# Fitting an antibody to a NifB/NifX family protein

A protein surface that mixes short helices with loops presents greasy side chains, charges and exposed backbone side by side. A binder has to cover the nonpolar parts while compensating any polar group it cuts off from water. Here the surface belongs to a NifB/NifX family molybdenum-iron cluster-binding protein from unclassified Theionarchaea, and the binder is an antibody Fv.

Target sequence: MKIGIPATGETLEAVIDPRFGRCKFFVIVDTDTMEVRAVSNSGGKAGEGAGIQAAQTLANEDVQAVIGANFGPNAFMTLKYANIKVYNGEGTVLQVIEQFKKGELQEMKGSNVPKKAGQFTR

Starting design: VH: EVQLVQSGAEVKKPGSSVKVSCKASGYTFKSYGISWVRQAPGQGLEWMGEIFLYFDIAYYAQKFQGRVTITADESTSTAYMELSSLRSEDTAVYYCARVDDDPYELEYWGQGTLVTVSS VL: NFMLTQPHSVSESPGKTVTISCTRSSGSIRSGYVQWYQQRPGSAPTTVIYRNTERPSGVPDRFSGSIDSSSNSASLTISGLKTEDEADYYCQSGDRLTFYLVFGGGTKLTVL

Folding the sequences together gives this model.
Amino acid sequence: MKIGIPATGETLEAVIDPRFGRCKFFVIVDTDTMEVRAVSNSGGKAGEGAGIQAAQTLANEDVQAVIGANFGPNAFMTLKYANIKVYNGEGTVLQVIEQFKKGELQEMKGSNVPKKAGQFTR
Amino acid sequence: EVQLVQSGAEVKKPGSSVKVSCKASGYTFKSYGISWVRQAPGQGLEWMGEIFLYFDIAYYAQKFQGRVTITADESTSTAYMELSSLRSEDTAVYYCARVDDDPYELEYWGQGTLVTVSS
Amino acid sequence: NFMLTQPHSVSESPGKTVTISCTRSSGSIRSGYVQWYQQRPGSAPTTVIYRNTERPSGVPDRFSGSIDSSSNSASLTISGLKTEDEADYYCQSGDRLTFYLVFGGGTKLTVL
Repeated sequence: MKIGIPATGETLEAVIDPRFGRCKFFVIVDTDTMEVRAVSNSGGKAGEGAGIQAAQTLANEDVQAVIGANFGPNAFMTLKYANIKVYNGEGTVLQVIEQFKKGELQEMKGSNVPKKAGQFTR
Repeated sequence: EVQLVQSGAEVKKPGSSVKVSCKASGYTFKSYGISWVRQAPGQGLEWMGEIFLYFDIAYYAQKFQGRVTITADESTSTAYMELSSLRSEDTAVYYCARVDDDPYELEYWGQGTLVTVSS
Repeated sequence: NFMLTQPHSVSESPGKTVTISCTRSSGSIRSGYVQWYQQRPGSAPTTVIYRNTERPSGVPDRFSGSIDSSSNSASLTISGLKTEDEADYYCQSGDRLTFYLVFGGGTKLTVL
């Protein structure tokens, strides 16, 4: 399974970047082979939804899940529409990958069901 | 430059509804959210809810669920907040603010709209 | 959900330094960015700190933000206090699970 992690560096020893949309790198780990690579996140485009752009970058890398500290609503919904599962995690890339493989991370499903805007039932 | 211009002050009777508008300019409207925050006289800031236009999704504070509706019109770059079943406790200044998805901050604020609920 | 607790009021003399605390009730203060807003009477709030420590353009460098994991809190520090700094100050963070915005209760700063 390919896992994307927003990170401050390019390796398993890198710390998770709490900024999903504006992180410096995504570290991509294949949990079956433990193959590791990094993709630069250009910091999103100025004046455009950085969270959306970052999520699209991970979708284009065929990532199946992402582990990060913070996600905004636009980033989360972009990941969800791309069928990418979202997990919360902190620490190093290696630490969260080990926790993920043990089933120790909580999947983020959203506790407040979004209501489609523009629907006024009255 | 980014601007949020709100509709004028309103005086309402208990049990009625109010709809406040927030016209945005100076940025790509669809790429950000609009949050609604109110402030009763002498009180702190109270978050009511927000809309993110990219997916047309609204989020509401639990306290206001069922009474508040937040909408937007992309063609006019205008967001709306409607609060129903008004009570005297709803007397407040109502602010709209642009919310950035990351770091989830309210960088630009409208001027505020005073809503007075009295018999 | 979590709460952000601020002191109700603080006061200090011109030229001195004040620190306003913002304590998170549950979950780590580091799990979301903390913003600080200044509000003068009759005006909308304005951002003085975002992303825990960053200043918007035009905010003097005597305003600084910090995070303390051991006390699970954020702080706004204003050095070289001026009379125009007299205002209400709010911390704010987002709940990563619900996407709710959470404000602290606010702190009235008096410059004597």

Every structure and every verdict on binding here comes from computation, not from experiment. Binder residues carry H: for the heavy chain or L: for the light, and target residues have no prefix. Numbering runs sequentially along each chain, not by an antibody scheme. Each round edits the best design so far, called the reference, and is compared with it.

## The CDR1 loops

Round 1. What does L:p.Arg30Ser do in CDR-L1, where the arginine only grazes Asn70?

Prediction: The edit is neutral, and the starting design remains the reference. Serine finds no lasting partner, and L:Tyr33 loses its packing against Arg19. Both contacts seem dispensable.

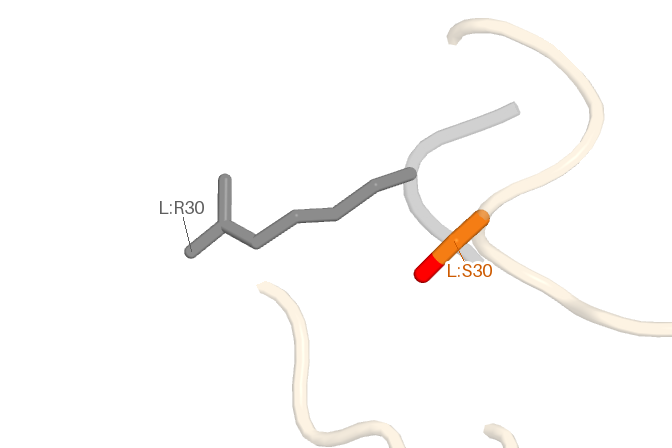
L:p.Arg30Ser, with the old side chain gray and the new one orange; target residues, blue in close-ups, are too distant to appear here. Dashes in these pictures mark polar contacts in a single prediction; the description keeps to bonds found in a majority of the models.

Round 2. In CDR-H1, H:Tyr32 brushes Gly47 and Glu48. What follows from H:p.Tyr32Ala?

Prediction: A neutral result, so the tyrosine stays. Alanine makes no steady contact, H:Ser31 gains a hydrogen bond to Glu48, and L:Arg96 leaves Asn88. The ring probably buries too little target surface here to be missed.

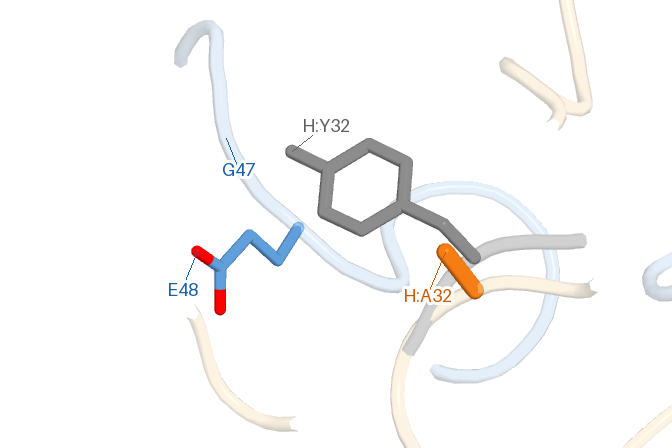
H:p.Tyr32Ala beside target Gly47 and Glu48.

## CDR-H2 and CDR-L3

Round 3. H:Gly33 in CDR-H1 has no steady partner, while H:Ile57 in CDR-H2 rests on Met77 and Pro114. How do H:p.Gly33Ala and H:p.Ile57Val fare together?

Prediction: The pair is neutral and is not kept. Alanine just reaches Asn74, and valine retains both partners and adds Lys115. Gains elsewhere, including a hydrogen bond from H:Tyr54 to Gln56, may offset losses such as the salt bridge between H:Asp100 and Arg22.

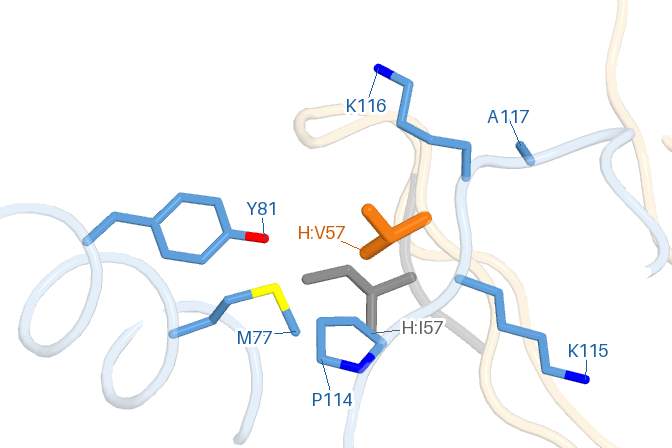
H:p.Ile57Val with target Met77, Tyr81, Pro114 and Lys115.

Round 4. What about H:p.Tyr54Pro, at a CDR-H2 tyrosine that lies against Ile52?

Prediction: This edit is deleterious and is dropped. No reliable binding arrangement emerges, so its contacts cannot be described. Proline removes the aromatic cover for Ile52 and restricts the backbone, and either change could unsettle the loop.

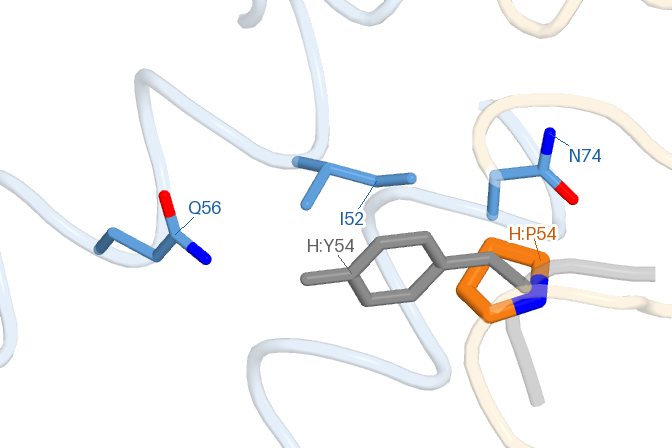
H:p.Tyr54Pro near target Ile52, Gln56 and Asn74.

Round 5. In CDR-L3, L:Arg96 hydrogen-bonds to the Ala69 backbone and leans on Asn88, while L:Leu97 skims Asn88, Gly110 and Ser111. What comes of L:p.Arg96Lys with L:p.Leu97Asn?

Prediction: Together they are beneficial, and both enter the reference. Lysine only lightly touches Ala69, Asn70 and Met108, and asparagine has no steady partner, so the contacts do not explain the gain. A polar residue may suit a site where leucine was doing little packing, but neither edit can be credited alone.

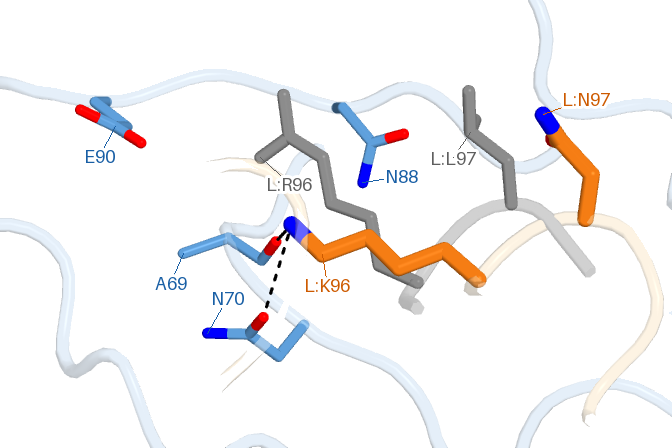
L:p.Arg96Lys and L:p.Leu97Asn with target Ala69, Asn70, Asn88 and Glu90.

Round 6. H:Ile57 now sits against Met77 alone. What is the effect of H:p.Ile57Tyr?

Prediction: The effect is neutral, and isoleucine stays. Tyrosine reaches Met77, Pro114, Lys115 and Lys116 and hydrogen-bonds to Tyr81, while CDR-L3 picks up Ser111. With valine also tolerated, this position appears to accept a range of sizes without rewarding extra contacts.

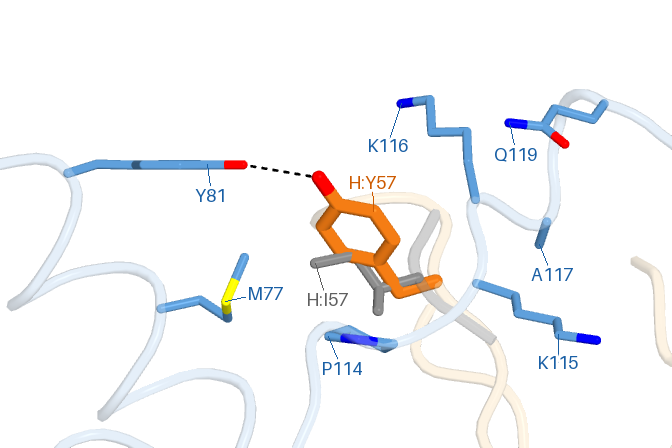
H:p.Ile57Tyr among target Met77, Tyr81, Pro114, Lys115 and Lys116.

## Around the target's Pro73 helix

Round 7. H:Asp101 in CDR-H3 nestles against Gly72 and Asn74 and hydrogen-bonds to the backbone of Asn74 and Ala75. How does H:p.Asp101Asn compare?

Prediction: It is deleterious, and aspartate is retained. Asparagine still meets Asn74 but loses both backbone bonds. These target residues lie in the first turn of a helix, where free NH groups and a partial positive charge favor a carboxylate. An uncharged amide of similar size probably caps that turn less well.

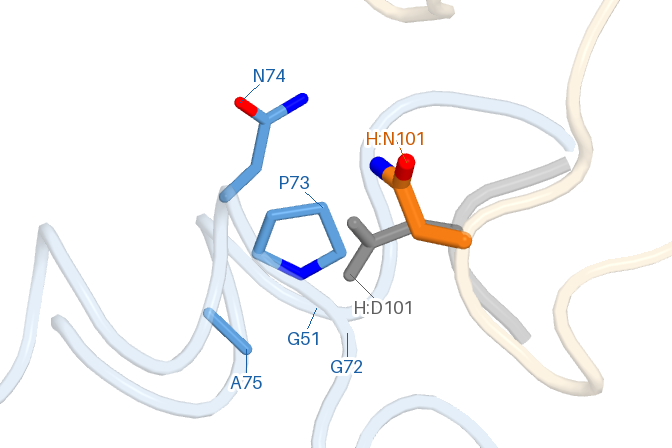
H:p.Asp101Asn beside target Gly72, Pro73, Asn74 and Ala75.

Round 8. H:Ile57 contacts Met77, and L:Phe99 in CDR-L3 covers Gly72, Pro73, Phe76 and Met108. What happens with H:p.Ile57Leu plus L:p.Phe99Asn?

Prediction: The combination is deleterious and is set aside. Leucine keeps Met77, but asparagine holds only Pro73. Uncovering a hydrophobic patch is the likelier cause, although the two edits are not tested separately.

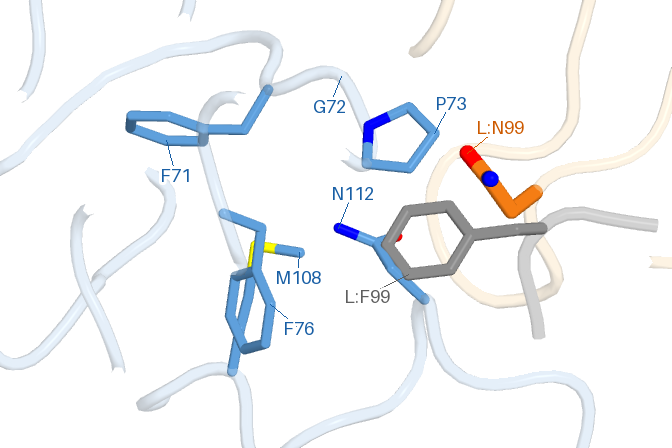
L:p.Phe99Asn with target Gly72, Pro73, Phe76 and Met108.

Round 9. H:Tyr59 in CDR-H2 lies against Pro73 and Pro114. H:Asp102 in CDR-H3 contacts Arg19 and bonds through its backbone to Arg22. Where do H:p.Tyr59Ala and H:p.Asp102Lys lead?

Prediction: They are strongly deleterious, leave no trustworthy model of the complex, and are discarded. Removing a ring from two prolines could hurt, as could placing a positive charge near two arginines. Their shares of the loss are unknown.

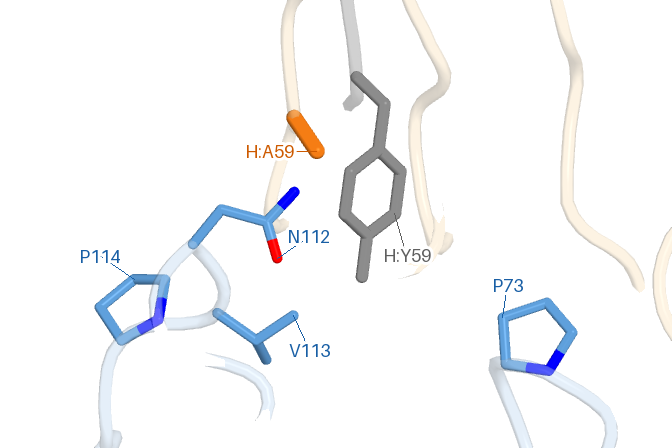
H:p.Tyr59Ala near target Pro73, Asn112, Val113 and Pro114.

Round 10. How does the design respond to H:p.Ala58Gln, at a CDR-H2 alanine in glancing contact with Pro114 and Lys115?

Prediction: The response is neutral, leaving the reference unchanged. The binder shifts and H:Tyr59 gains packing against Asn112, but glutamine finds no steady partner. Its extra length apparently adds little to the interface.

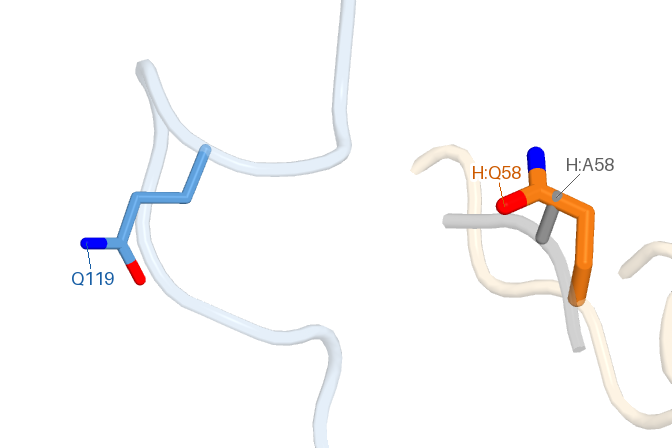
H:p.Ala58Gln with target Gln119.

Round 11. H:Phe55 in CDR-H2 spans Asn74, Met77, Thr78 and Tyr81, and H:Asp100 in CDR-H3 forms a salt bridge with Arg22. What do H:p.Phe55Met and H:p.Asp100Thr do?

Prediction: This pair is deleterious and goes no further. Methionine only brushes Asn74, Met77 and Thr78, threonine has no steady contact, and the binder moves, bringing H:Asp73 against Phe120. A flexible chain may cover the helix face less well than a flat ring, though the lost salt bridge could also contribute.

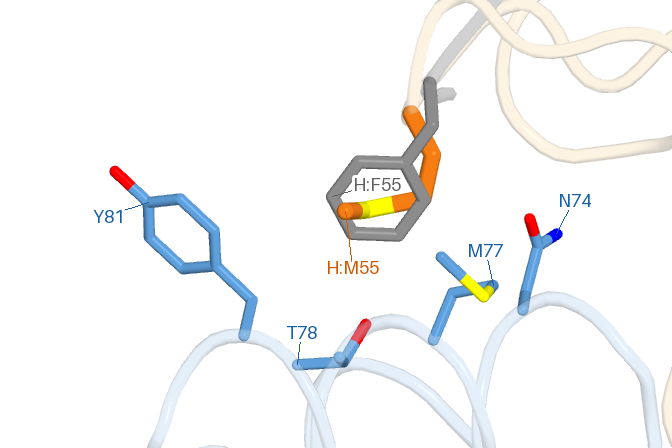
H:p.Phe55Met against target Asn74, Met77, Thr78 and Tyr81.

Round 12. H:Tyr104 in CDR-H3 rests on Pro73. What does H:p.Tyr104Arg bring?

Prediction: A beneficial change, which joins the reference. Arginine still packs against Pro73. Elsewhere H:Asp101 gains a hydrogen bond to Asn74, H:Phe52 trades Asn74 for Met77, and L:Asn97 bonds backbone to backbone with Ser111. H:Ile57 leaves Met77, and the H:Asp100 salt bridge disappears. The benefit may be indirect, arising from how neighboring residues settle around the helix.

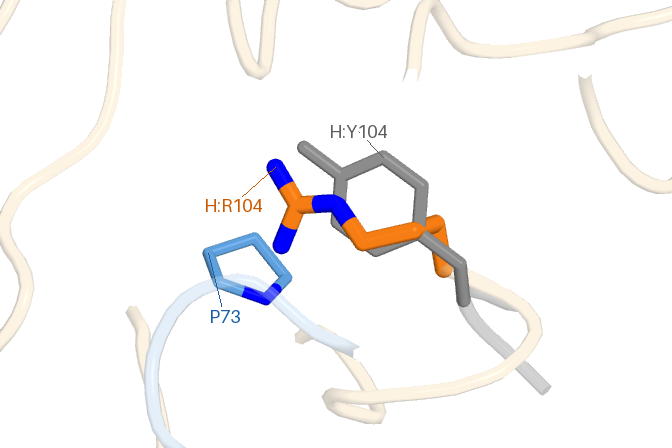
H:p.Tyr104Arg next to target Pro73.

Round 13. H:Tyr27 in CDR-H1 grazes Glu48. H:Asp101 now touches Gly72, Pro73 and Asn74, with hydrogen bonds to Asn74 and Ala75. What results from H:p.Tyr27Arg and H:p.Asp101His?

Prediction: The outcome is strongly deleterious, and neither edit is kept. The binder can no longer be placed with confidence. Bulky histidine, like asparagine, lacks the negative charge that seems to suit the helix end, but the new arginine may share the blame.

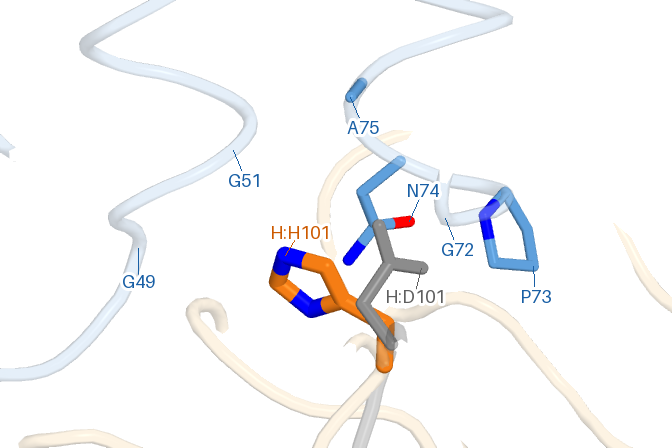
H:p.Asp101His with target Gly72, Pro73, Asn74 and Ala75.

## The rim of the interface

Round 14. H:Lys30 in CDR-H1 has no lasting contact with the target. What is expected of H:p.Lys30Ile?

Prediction: The edit is beneficial and is carried forward. The binder shifts, and isoleucine packs against Arg122, the target's last residue. H:Tyr54 also packs there, and the backbones of H:Leu53 and H:Tyr54 hydrogen-bond to it, while L:Asn97 loses its bond to Ser111. Replacing a positive charge with a nonpolar surface plausibly lets the arginine approach.

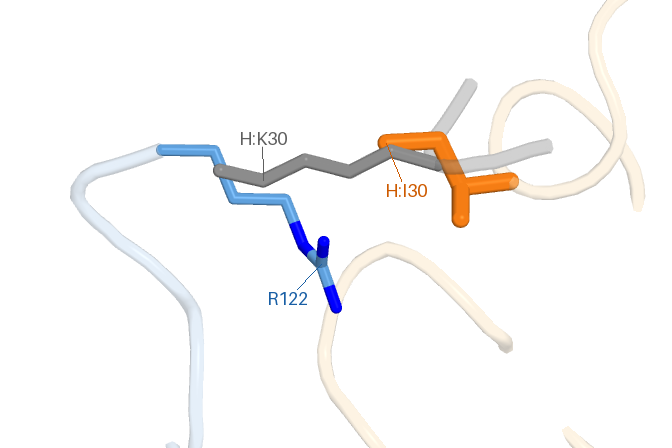
H:p.Lys30Ile beside target Arg122.

Round 15. L:Tyr100 in CDR-L3 has no steady target partner. How does L:p.Tyr100Asn turn out?

Prediction: It proves deleterious, so tyrosine remains. Asparagine lightly touches Asn112, neighboring L:Phe99 exchanges Met77 for Gly72 and Met108, and H:Leu53 loses its bond to Arg122. The tyrosine may support the shape of the binder's loops from behind the interface.

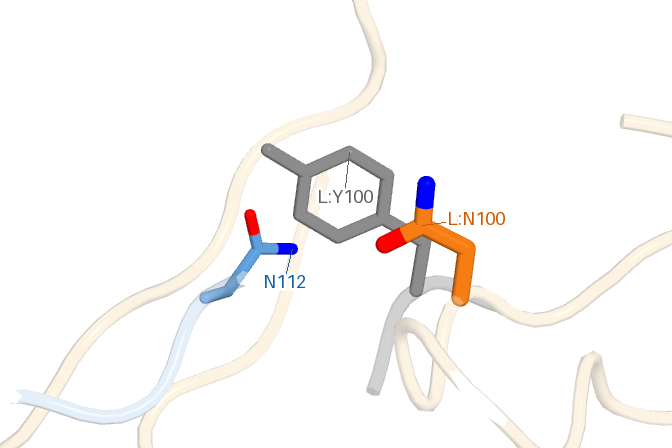
L:p.Tyr100Asn near target Asn112.

## Packing over Pro73

Round 16. H:Phe52 in CDR-H2 covers Pro73 and Met77. What does H:p.Phe52Leu do?

Prediction: The swap is neutral and is not adopted. Leucine keeps only Pro73. H:Tyr59 moves from Asn112 to Val113, H:Phe55 gains a backbone bond to Lys116, and H:Leu53 loses its bond to Arg122. A smaller hydrophobic side chain seems sufficient, perhaps because its neighbors adjust.

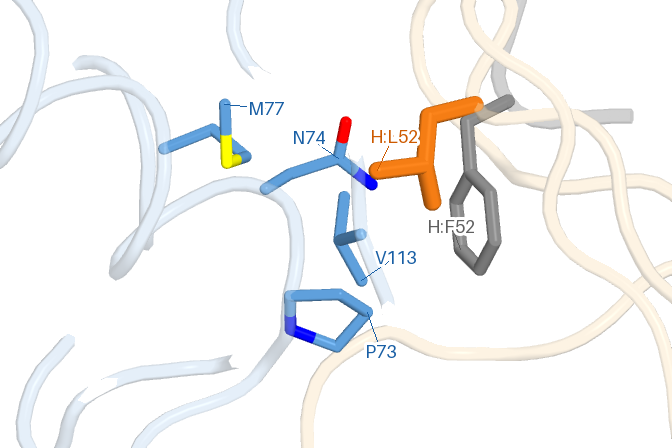
H:p.Phe52Leu with target Pro73, Asn74, Met77 and Val113.

Round 17. H:Arg104 lies against Pro73. What follows from H:p.Arg104Phe?

Prediction: Phenylalanine is strongly deleterious, and arginine stays. The ring contacts Gly72 and Pro73, and H:Ile57 regains Met77, but H:Asp101 loses a hydrogen bond to Asn74 and H:Tyr59 loses one to the Asn112 backbone. Arginine, tyrosine and phenylalanine all reach Pro73, so that packing cannot explain their differences. A polar tip, especially a charged one, may help organize the nearby hydrogen bonds.

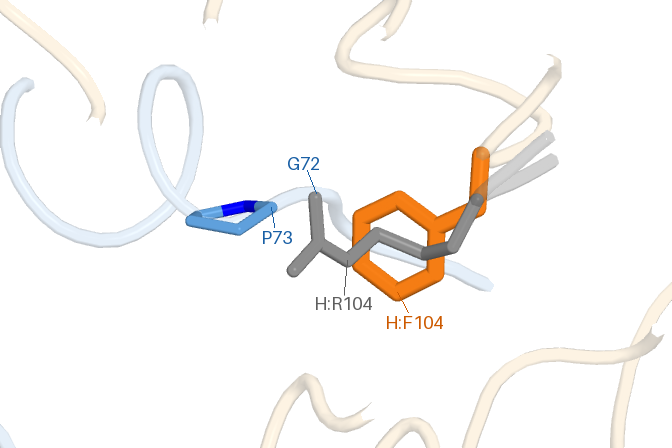
H:p.Arg104Phe beside target Gly72 and Pro73.

## The whole interface

The best design is the reference set in round 14, carrying L:p.Arg96Lys, L:p.Leu97Asn, H:p.Tyr104Arg and H:p.Lys30Ile. Together these edits are predicted to be strongly beneficial relative to the start, and the interface is modelled with confidence.

Final design: VH: EVQLVQSGAEVKKPGSSVKVSCKASGYTFISYGISWVRQAPGQGLEWMGEIFLYFDIAYYAQKFQGRVTITADESTSTAYMELSSLRSEDTAVYYCARVDDDPRELEYWGQGTLVTVSS VL: NFMLTQPHSVSESPGKTVTISCTRSSGSIRSGYVQWYQQRPGSAPTTVIYRNTERPSGVPDRFSGSIDSSSNSASLTISGLKTEDEADYYCQSGDKNTFYLVFGGGTKLTVL

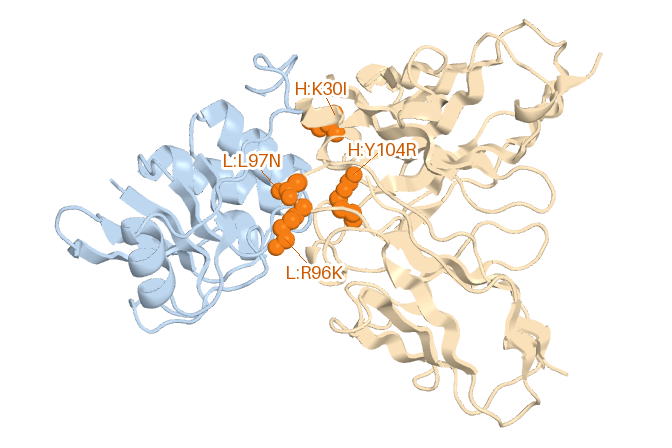
The final complex, with the target pale blue, the binder pale orange and side chains that differ from the start as orange spheres.

What does this target want from a binder? The predictions favor a grip on the helix that begins at Pro73, with a small carboxylate, H:Asp101, capping its first turn and arginine nearby at H:104. They also favor aromatic cover: H:Phe55 along Met77, Thr78 and Tyr81, L:Phe99 over Pro73 and Phe76, H:Tyr54 on Ile52 and H:Tyr59 at Asn112. The case for those rings is less direct, since it rests on paired edits or a proline substitution.

At the rim, the predictions favor nonpolar isoleucine over lysine at H:30 beside Arg122, the pairing of L:Lys96 with L:Asn97, and tyrosine at L:100 despite its lack of steady contact. H:52 and H:57 tolerate other hydrophobic side chains. The models argue against replacing the H:101 carboxylate, putting proline at H:54 or phenylalanine at H:104, and combining alanine at H:59 with lysine at H:102. Added contacts alone are a poor guide to predicted binding, so each edit is best judged along with what happens to its neighbors.